A phenylalanine on a helix, lying beside the edge of a beta sheet, was the most distinctive residue of this site. The target was an acyl-CoA thioesterase from Algoriphagus, and the binder was a 76-residue minibinder. All structures and binding effects here were computed, not measured.

Target sequence: MQKADPATLAQEFDFSIPIQIRFSDIDGYMHVNNGVYFSYFEHARAAFLNDFCDWNVMEVGTVVGRVEIDYFRPIHLEDQIQGLVKCTRLGNSSFDIEQYLIGTTKQGKSVTFSHCKCVMVSVDMKTMKPTSIPVAFREKLSLKD

Starting binder: RDIVDEIVDAAKELVRANGGPVNVVFEIDRDDRRIRVVLSPVRTDNSRNLYTLRIQITSEDDGETRIRDFQILIIV

In silico complex, binder last:
């Protein structure tokens, strides 16, 4: 399966945030270390919940049950990248987040760098057991039950 | 059944059987493909029996190398 076009992805996703590439993210092969991609996706996902969904994790917690990353193109220090985030499934206590890293190379080429699928679970922070997604957050995730 | 799902299930069972984090590398030959699997611990919370495991799966298929990288939360 091949990666989707960046322009198409940008139209399909409700939330986008620029991602800062730091010099310390670069390995000895002069591109972003694969393990760092998890941090880029986590940052974008947290911003999505906080800024798009107004999800206050101090009131209702979440845990990440699973994250899966596919690497399509290496990211270099000079690249400009952004994280795309959307919710693709909304269950009673769990929801799926789909994410992409897209951007522009130093040469101006538009690229889809990486794809991420994430399973999130709404939890009671005292017990760490699943709890129903609050109605207010369900409405902001924009999916029918 | 997808081999990735089988590897993820096996990784969960290894953590449960070990009662904690695992750090393992192994290879599987399946369908004329060589598949290398690296399991490494990311986060351990023994007080809550919560373990985050990274599973990196590298496969060779028709001259192409594919890497899929996972982090999963395991509750024992």
């Amino acid at each position: 399966m091949q990666k989707a076009d960046p322009a198409t992805l940008a139209q399909e996703f409700d939330f986008s945030i620029p991602i800062q590439i730091r010099f310390s993210d670069i390995d000895g092969y002069m591109h972003v270390n694969n393990g760092v991609y998890f941090s880029y996706f986590e940052h974008a996902r947290a911003a999505f919940l906080n800024d798009f969904c107004d999800w206050n994790v101090m009131e209702v917690g979440t845990v990440v049950g699973r994250v899966e990353i596919d690497y399509f193109r290496p990211i270099h220090l000079e690249d400009q990248i952004q994280g795309l985030v959307k919710c693709t499934r909304l269950g009673n206590s769990s929801f799926d987040i789909e994410q992409y890293l897209i951007g522009t190379t130093k040469q101006g080429k538009s690229v889809t760098f990486s794809h991420c699928k994430c399973v999130m679970v709404s939890v009671d922070m005292k017990t760490m057991k699943p709890t129903s997604i609050p109605v207010a957050f369900r409405e902001k995730l924009s999916l029918k039950d | 059944r997808d081999i990735v799902d089988e590897i993820v299930d096996a990784a969960k069972e290894l953590v449960r059987a070990n009662g904690g984090p695992v750090n393992v590398v192994f290879e599987i030959d399946r369908d004329d493909r060589r598949i290398r699997v690296v399991l490494s611990p990311v986060r351990t919370d023994n007080s809550r029996n919560l373990y985050t495991l990274r599973i990196q799966i590298t496969s060779e298929d028709d001259g192409e190398t594919r890497i899929r990288d996972f982090q999963i939360l395991i509750i024992v």

In the starting model, the binder's fourth strand ran along the target's edge strand, Val63 to Tyr71, joined to it by backbone hydrogen bonds. Binder Asp69 and Gln71 faced the phenylalanine, target Phe38. Each variant below made one substitution in the running best.

## Variant 1: Arg48 to His

With Arg48 to His applied, binding was predicted to weaken. The binder's arginine, on its third strand, had rested against Met128 in a target loop. Histidine has less reach, but since the variant could not be placed reliably, the cause stayed uncertain.

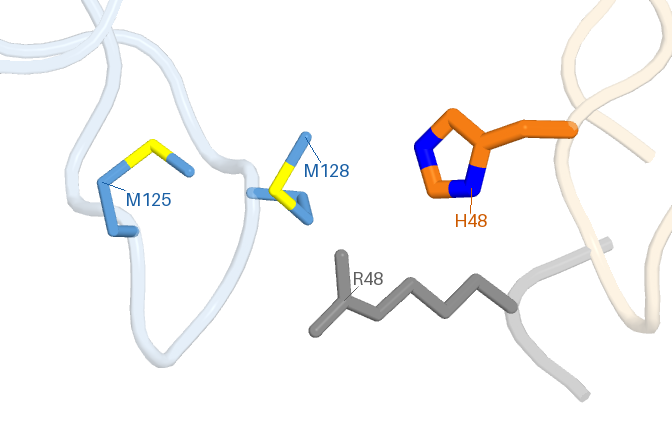
Arg48 to His, overlaid on the earlier pose, with the old side chain in gray, the new one in orange and target Met125 and Met128 in blue. Dashes in these pictures mark polar contacts in a single prediction; the description keeps to bonds found in a majority of the models.

## Variant 2: Arg68 to His

The Arg68 to His variant was modelled as binding less strongly than the running best. The arginine had formed salt bridges with target Glu68 and Asp70, and no dependable pose emerged with histidine. A shorter, mostly neutral ring probably suited that acidic patch poorly.

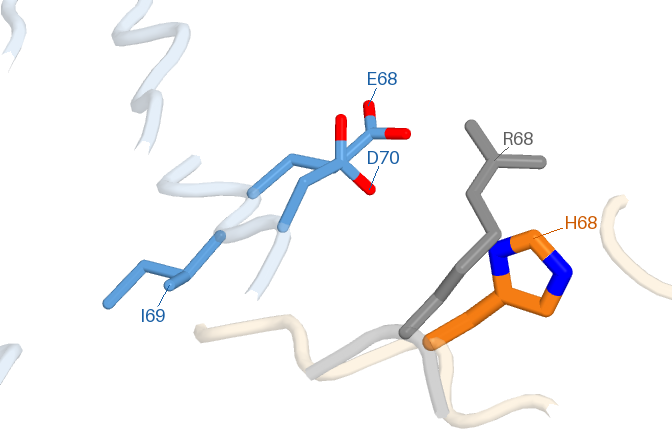
Arg68 to His beside target Glu68, Ile69 and Asp70.

## Variant 3: Ile72 to Leu

With Ile72 to Leu, predicted binding stayed put. Both side chains lay against target Arg66, suggesting that either branching pattern could supply this nonpolar contact. Isoleucine was kept.

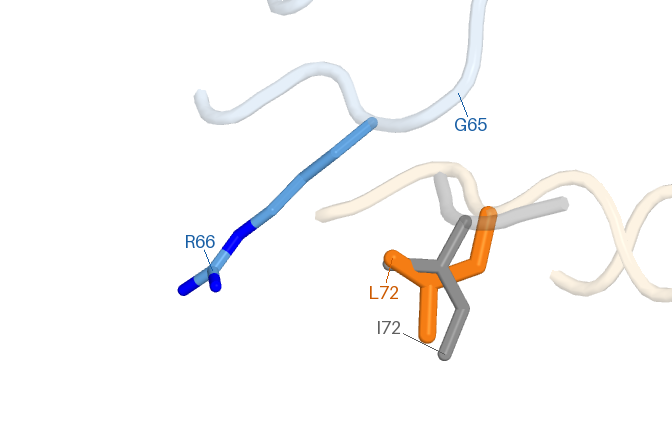
Ile72 to Leu near target Gly65 and Arg66.

## Variant 4: Arg48 to Ile

The complex with the Arg48 to Ile variant was predicted to be looser than with the running best. As with histidine, the model could not settle on a placement. Simply offering target Met128 a hydrophobic neighbor apparently did not replace the arginine.

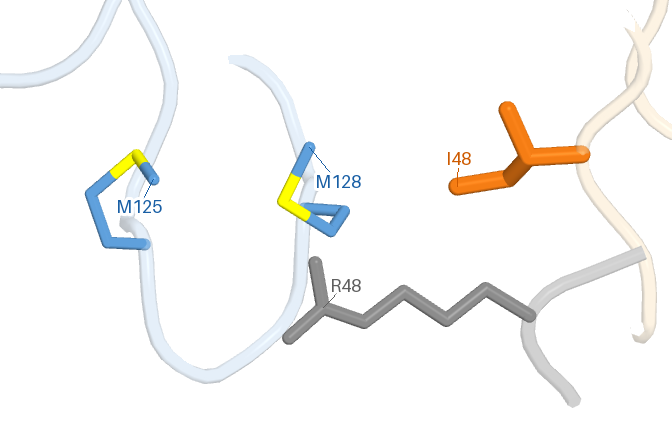
Arg48 to Ile, overlaid on the earlier pose, near target Met125 and Met128.

## Variant 5: Arg68 to Gln

With Arg68 to Gln introduced, computed affinity held roughly steady. The salt bridges disappeared, and glutamine only grazed target Glu68, Ile69 and Asp70. Positive charge therefore seemed dispensable in this design if the side chain stayed flexible and polar. Arginine was retained.

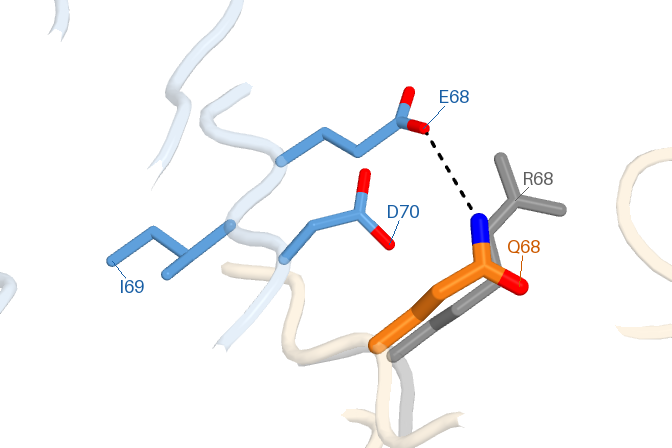
Arg68 to Gln beside target Glu68, Ile69 and Asp70.

## Variant 6: Phe70 to Trp

Phe70 to Trp was a large predicted improvement on the running best. The phenylalanine, on the pairing strand, had leaned on target Arg66 and Glu68. Tryptophan lay against Glu68 and hydrogen bonded to it, which its ring NH allows and phenylalanine cannot do.

Elsewhere, binder Ile67 gained a backbone hydrogen bond with target Tyr71 and binder Arg68 settled against target Asp70, while binder Leu73 lost touch with target Val63. The larger ring may have seated the strand better. Trp70 was carried forward.

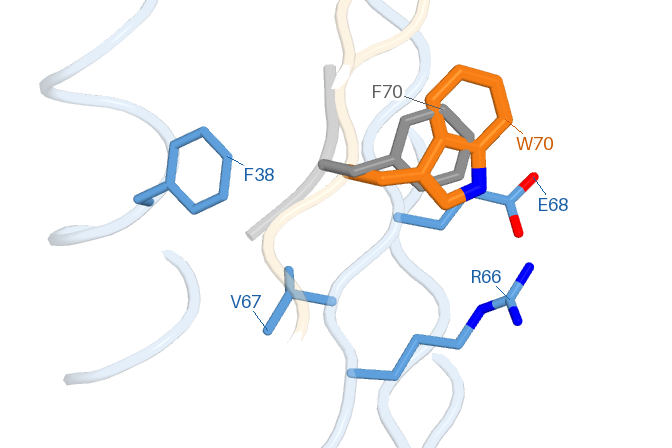
Phe70 to Trp with target Phe38, Arg66, Val67 and Glu68.

## Variant 7: Asp69 to Ala

With Asp69 to Ala applied, predicted binding was enhanced. Alanine kept the contacts with target Phe38 and Tyr71 and the backbone hydrogen bond with target Ile69. The aspartate's hydrogen bond to Tyr71 went, as did a salt bridge between binder Asp5 and target Arg66.

A methyl group probably fitted between the aromatic rings more easily than a carboxylate, which is costly to strip of water. Ala69 joined Trp70 in the running best.

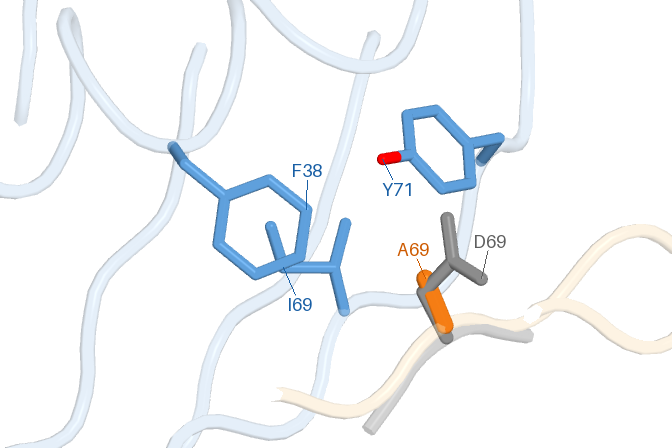
Asp69 to Ala among target Phe38, Ile69 and Tyr71.

## Variant 8: Arg48 to His

Arg48 to His, now alongside Trp70 and Ala69, was modelled as binding about as strongly as the running best. The arginine had been touching target Thr127 and Met128 and hydrogen bonding to the Thr127 backbone, whereas histidine made no lasting contact. Perhaps the improved strand now depended less on this loop than it had in the starting design. Arginine stayed.

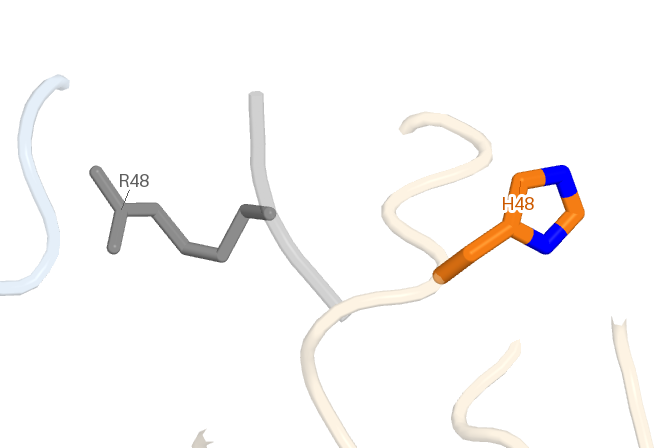
Arg48 to His, with the old binder overlaid on the new pose and no target residue close enough to draw.

## Variant 9: Gln71 to Met

With Gln71 to Met, predicted binding went down. Like glutamine, methionine touched target Phe38 and Val67 and kept the backbone hydrogen bond with Val67. However, binder Arg54 lost its contact with Phe38. The glutamine's polar amide may have helped arrange the neighboring side chains around that ring.

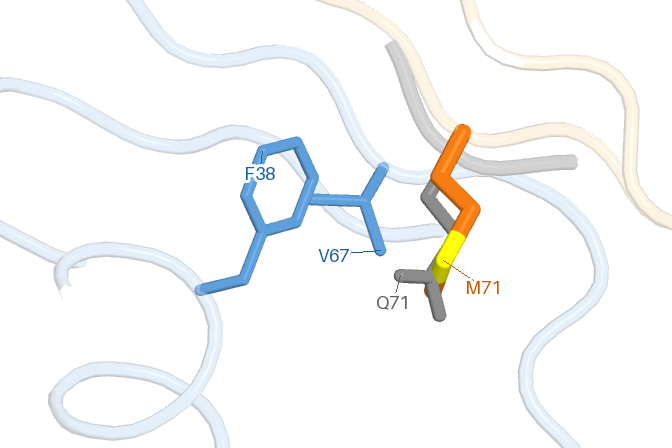
Gln71 to Met against target Phe38 and Val67.

## Variant 10: Thr65 to Ile

The Thr65 to Ile complex was predicted to be far weaker than that of the running best. The threonine, early in the binder's fourth strand, had made no persistent target contact, and the variant had no trustworthy pose. The contacts did not explain this result, though an effect on the binder's own fold was possible.

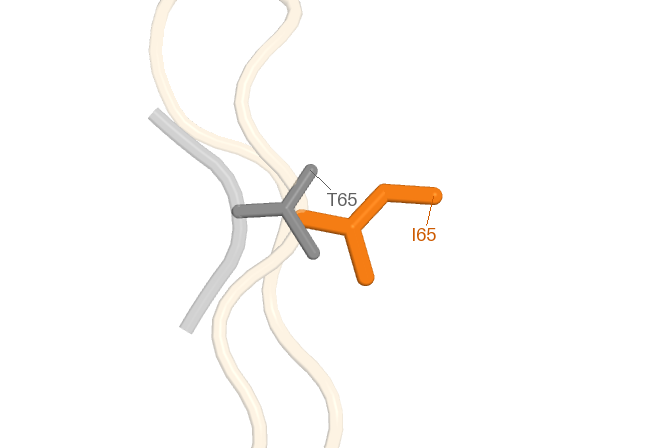
Thr65 to Ile, with no target residue close enough to draw.

## Variant 11: Arg68 to Ile

With Arg68 to Ile introduced, computed affinity fell. The salt bridges with target Glu68 and Asp70 gave way to glancing contacts along target Glu68 to Tyr71. Glutamine had lost those bridges without a penalty, albeit in an earlier design, so the likelier problem was a short, rigid, nonpolar group beside acidic residues.

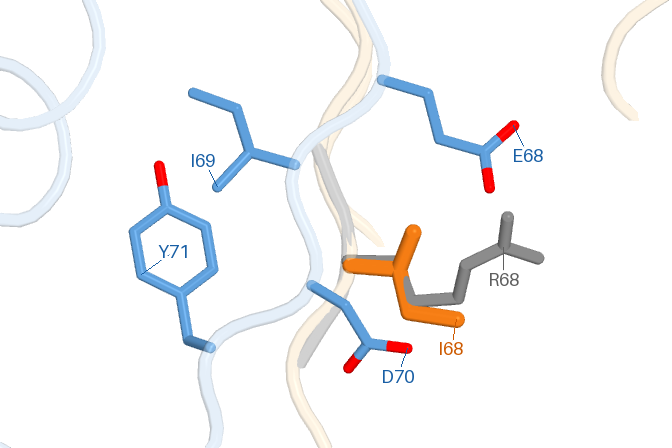
Arg68 to Ile near target Glu68, Ile69, Asp70 and Tyr71.

## Variant 12: Ser59 to Thr

Ser59 to Thr brought no real predicted change from the running best. Neither side chain, on the binder's third strand, engaged the target consistently, so the extra methyl group presumably had little to affect. Serine was kept.

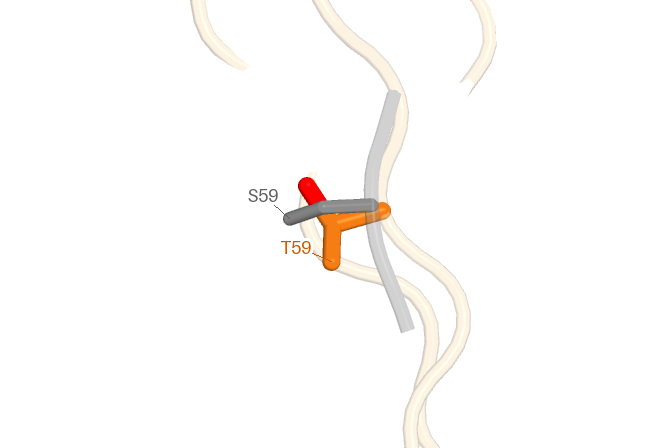
Ser59 to Thr, with no target residue close enough to draw.

## Variant 13: Leu73 to Tyr

With Leu73 to Tyr applied, predicted binding was reduced. Leucine had nestled against target Val63 and Gly65 and made a backbone hydrogen bond with Gly65. Tyrosine touched target Val64 instead, and the hydrogen bond was gone. The bulkier ring probably pushed this end of the strand away from its partner.

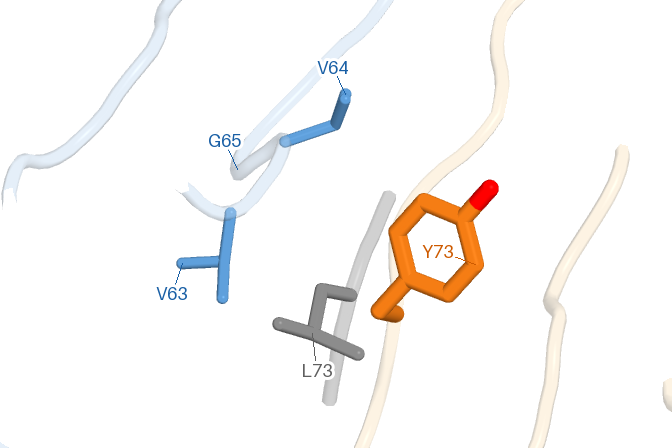
Leu73 to Tyr beside target Val63, Val64 and Gly65.

## Variant 14: Trp70 to Met

The Trp70 to Met variant was modelled as binding far less strongly than the running best. Both side chains lay against target Glu68, and the tryptophan's earlier hydrogen bond was no longer evident in the running best, so the contacts alone did not explain the drop. Since phenylalanine had also done much worse than tryptophan, the broad, rigid indole was probably what mattered.

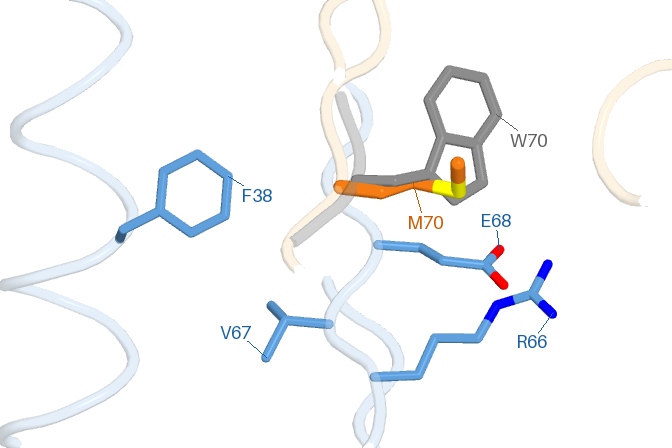
Trp70 to Met with target Phe38, Arg66, Val67 and Glu68.

## Variant 15: Ala69 to Gln

With Ala69 to Gln, predicted binding dropped sharply. Glutamine preserved the contacts with target Phe38 and Tyr71 and the backbone bond with target Ile69, and added a hydrogen bond to Tyr71. Aspartate had also bonded to that tyrosine and also trailed alanine. The bond apparently did not repay fitting a larger polar group between the rings.

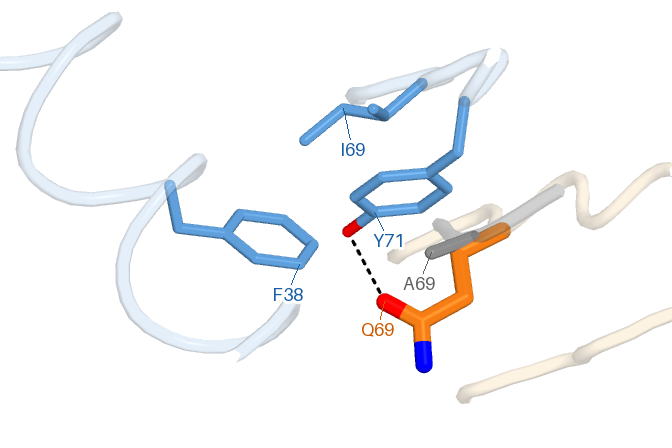
Ala69 to Gln among target Phe38, Ile69 and Tyr71.

## Variant 16: Gln71 to Phe

The Gln71 to Phe complex was predicted to be much looser than that of the running best. Phenylalanine kept the glutamine's contacts with target Phe38 and Val67, including the backbone bond, and also reached target Ile69. But binder Arg54 and Ala69 both lost contact with Phe38. As with methionine, a nonpolar replacement seemed to disturb its neighbors, and the bulkier one cost more.

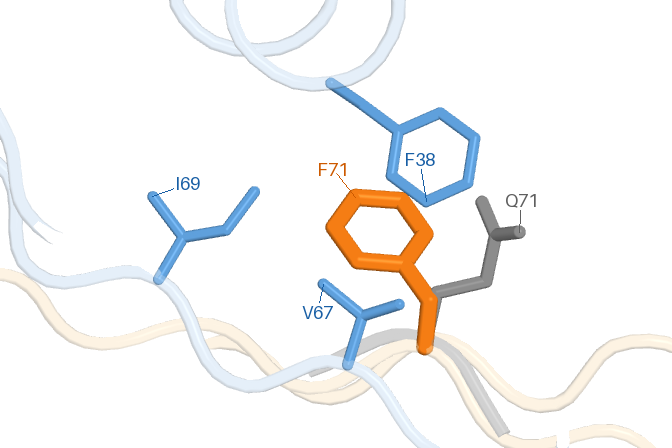
Gln71 to Phe with target Phe38, Val67 and Ile69.

## What this target wanted from a binder

The best design overall carried Phe70 to Trp and Asp69 to Ala. It was predicted to bind far better than the starting binder, and its interface was modelled with confidence.

Final binder: RDIVDEIVDAAKELVRANGGPVNVVFEIDRDDRRIRVVLSPVRTDNSRNLYTLRIQITSEDDGETRIRAWQILIIV

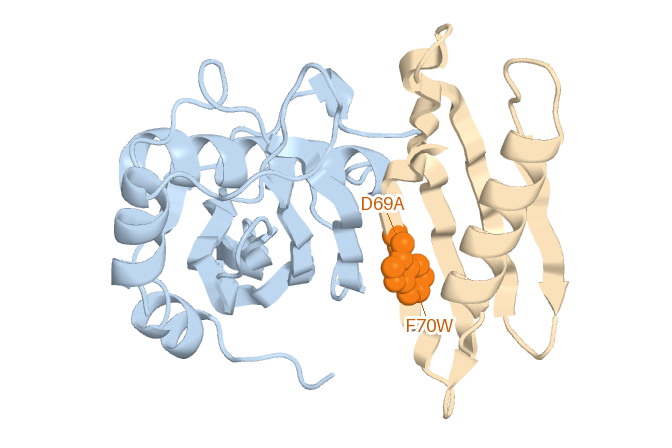
The final complex, with the target in pale blue, the binder in pale orange and the side chains changed from the start as orange spheres.

The predictions favored a binder strand paired along the target's edge, with backbone hydrogen bonds from binder Ile67, Ala69, Gln71 and Leu73 to target Tyr71, Ile69, Val67 and Gly65, respectively. On the side facing target Phe38, they favored a small nonpolar residue at binder position 69, glutamine at 71 with room for binder Arg54, and leucine over tyrosine at 73.

On the other side, they favored tryptophan at binder position 70 over target Glu68, and a flexible polar residue at 68, either arginine or, in the starting design, glutamine. Isoleucine and leucine served equally at 72. Binder Arg48 seemed to matter less once the strand had improved.

The predictions argued against larger polar groups at binder position 69, methionine or aromatic bulk at 71, smaller side chains at 70, histidine or isoleucine at 68, and isoleucine at 65. An added contact was no guarantee of a gain, particularly around target Phe38.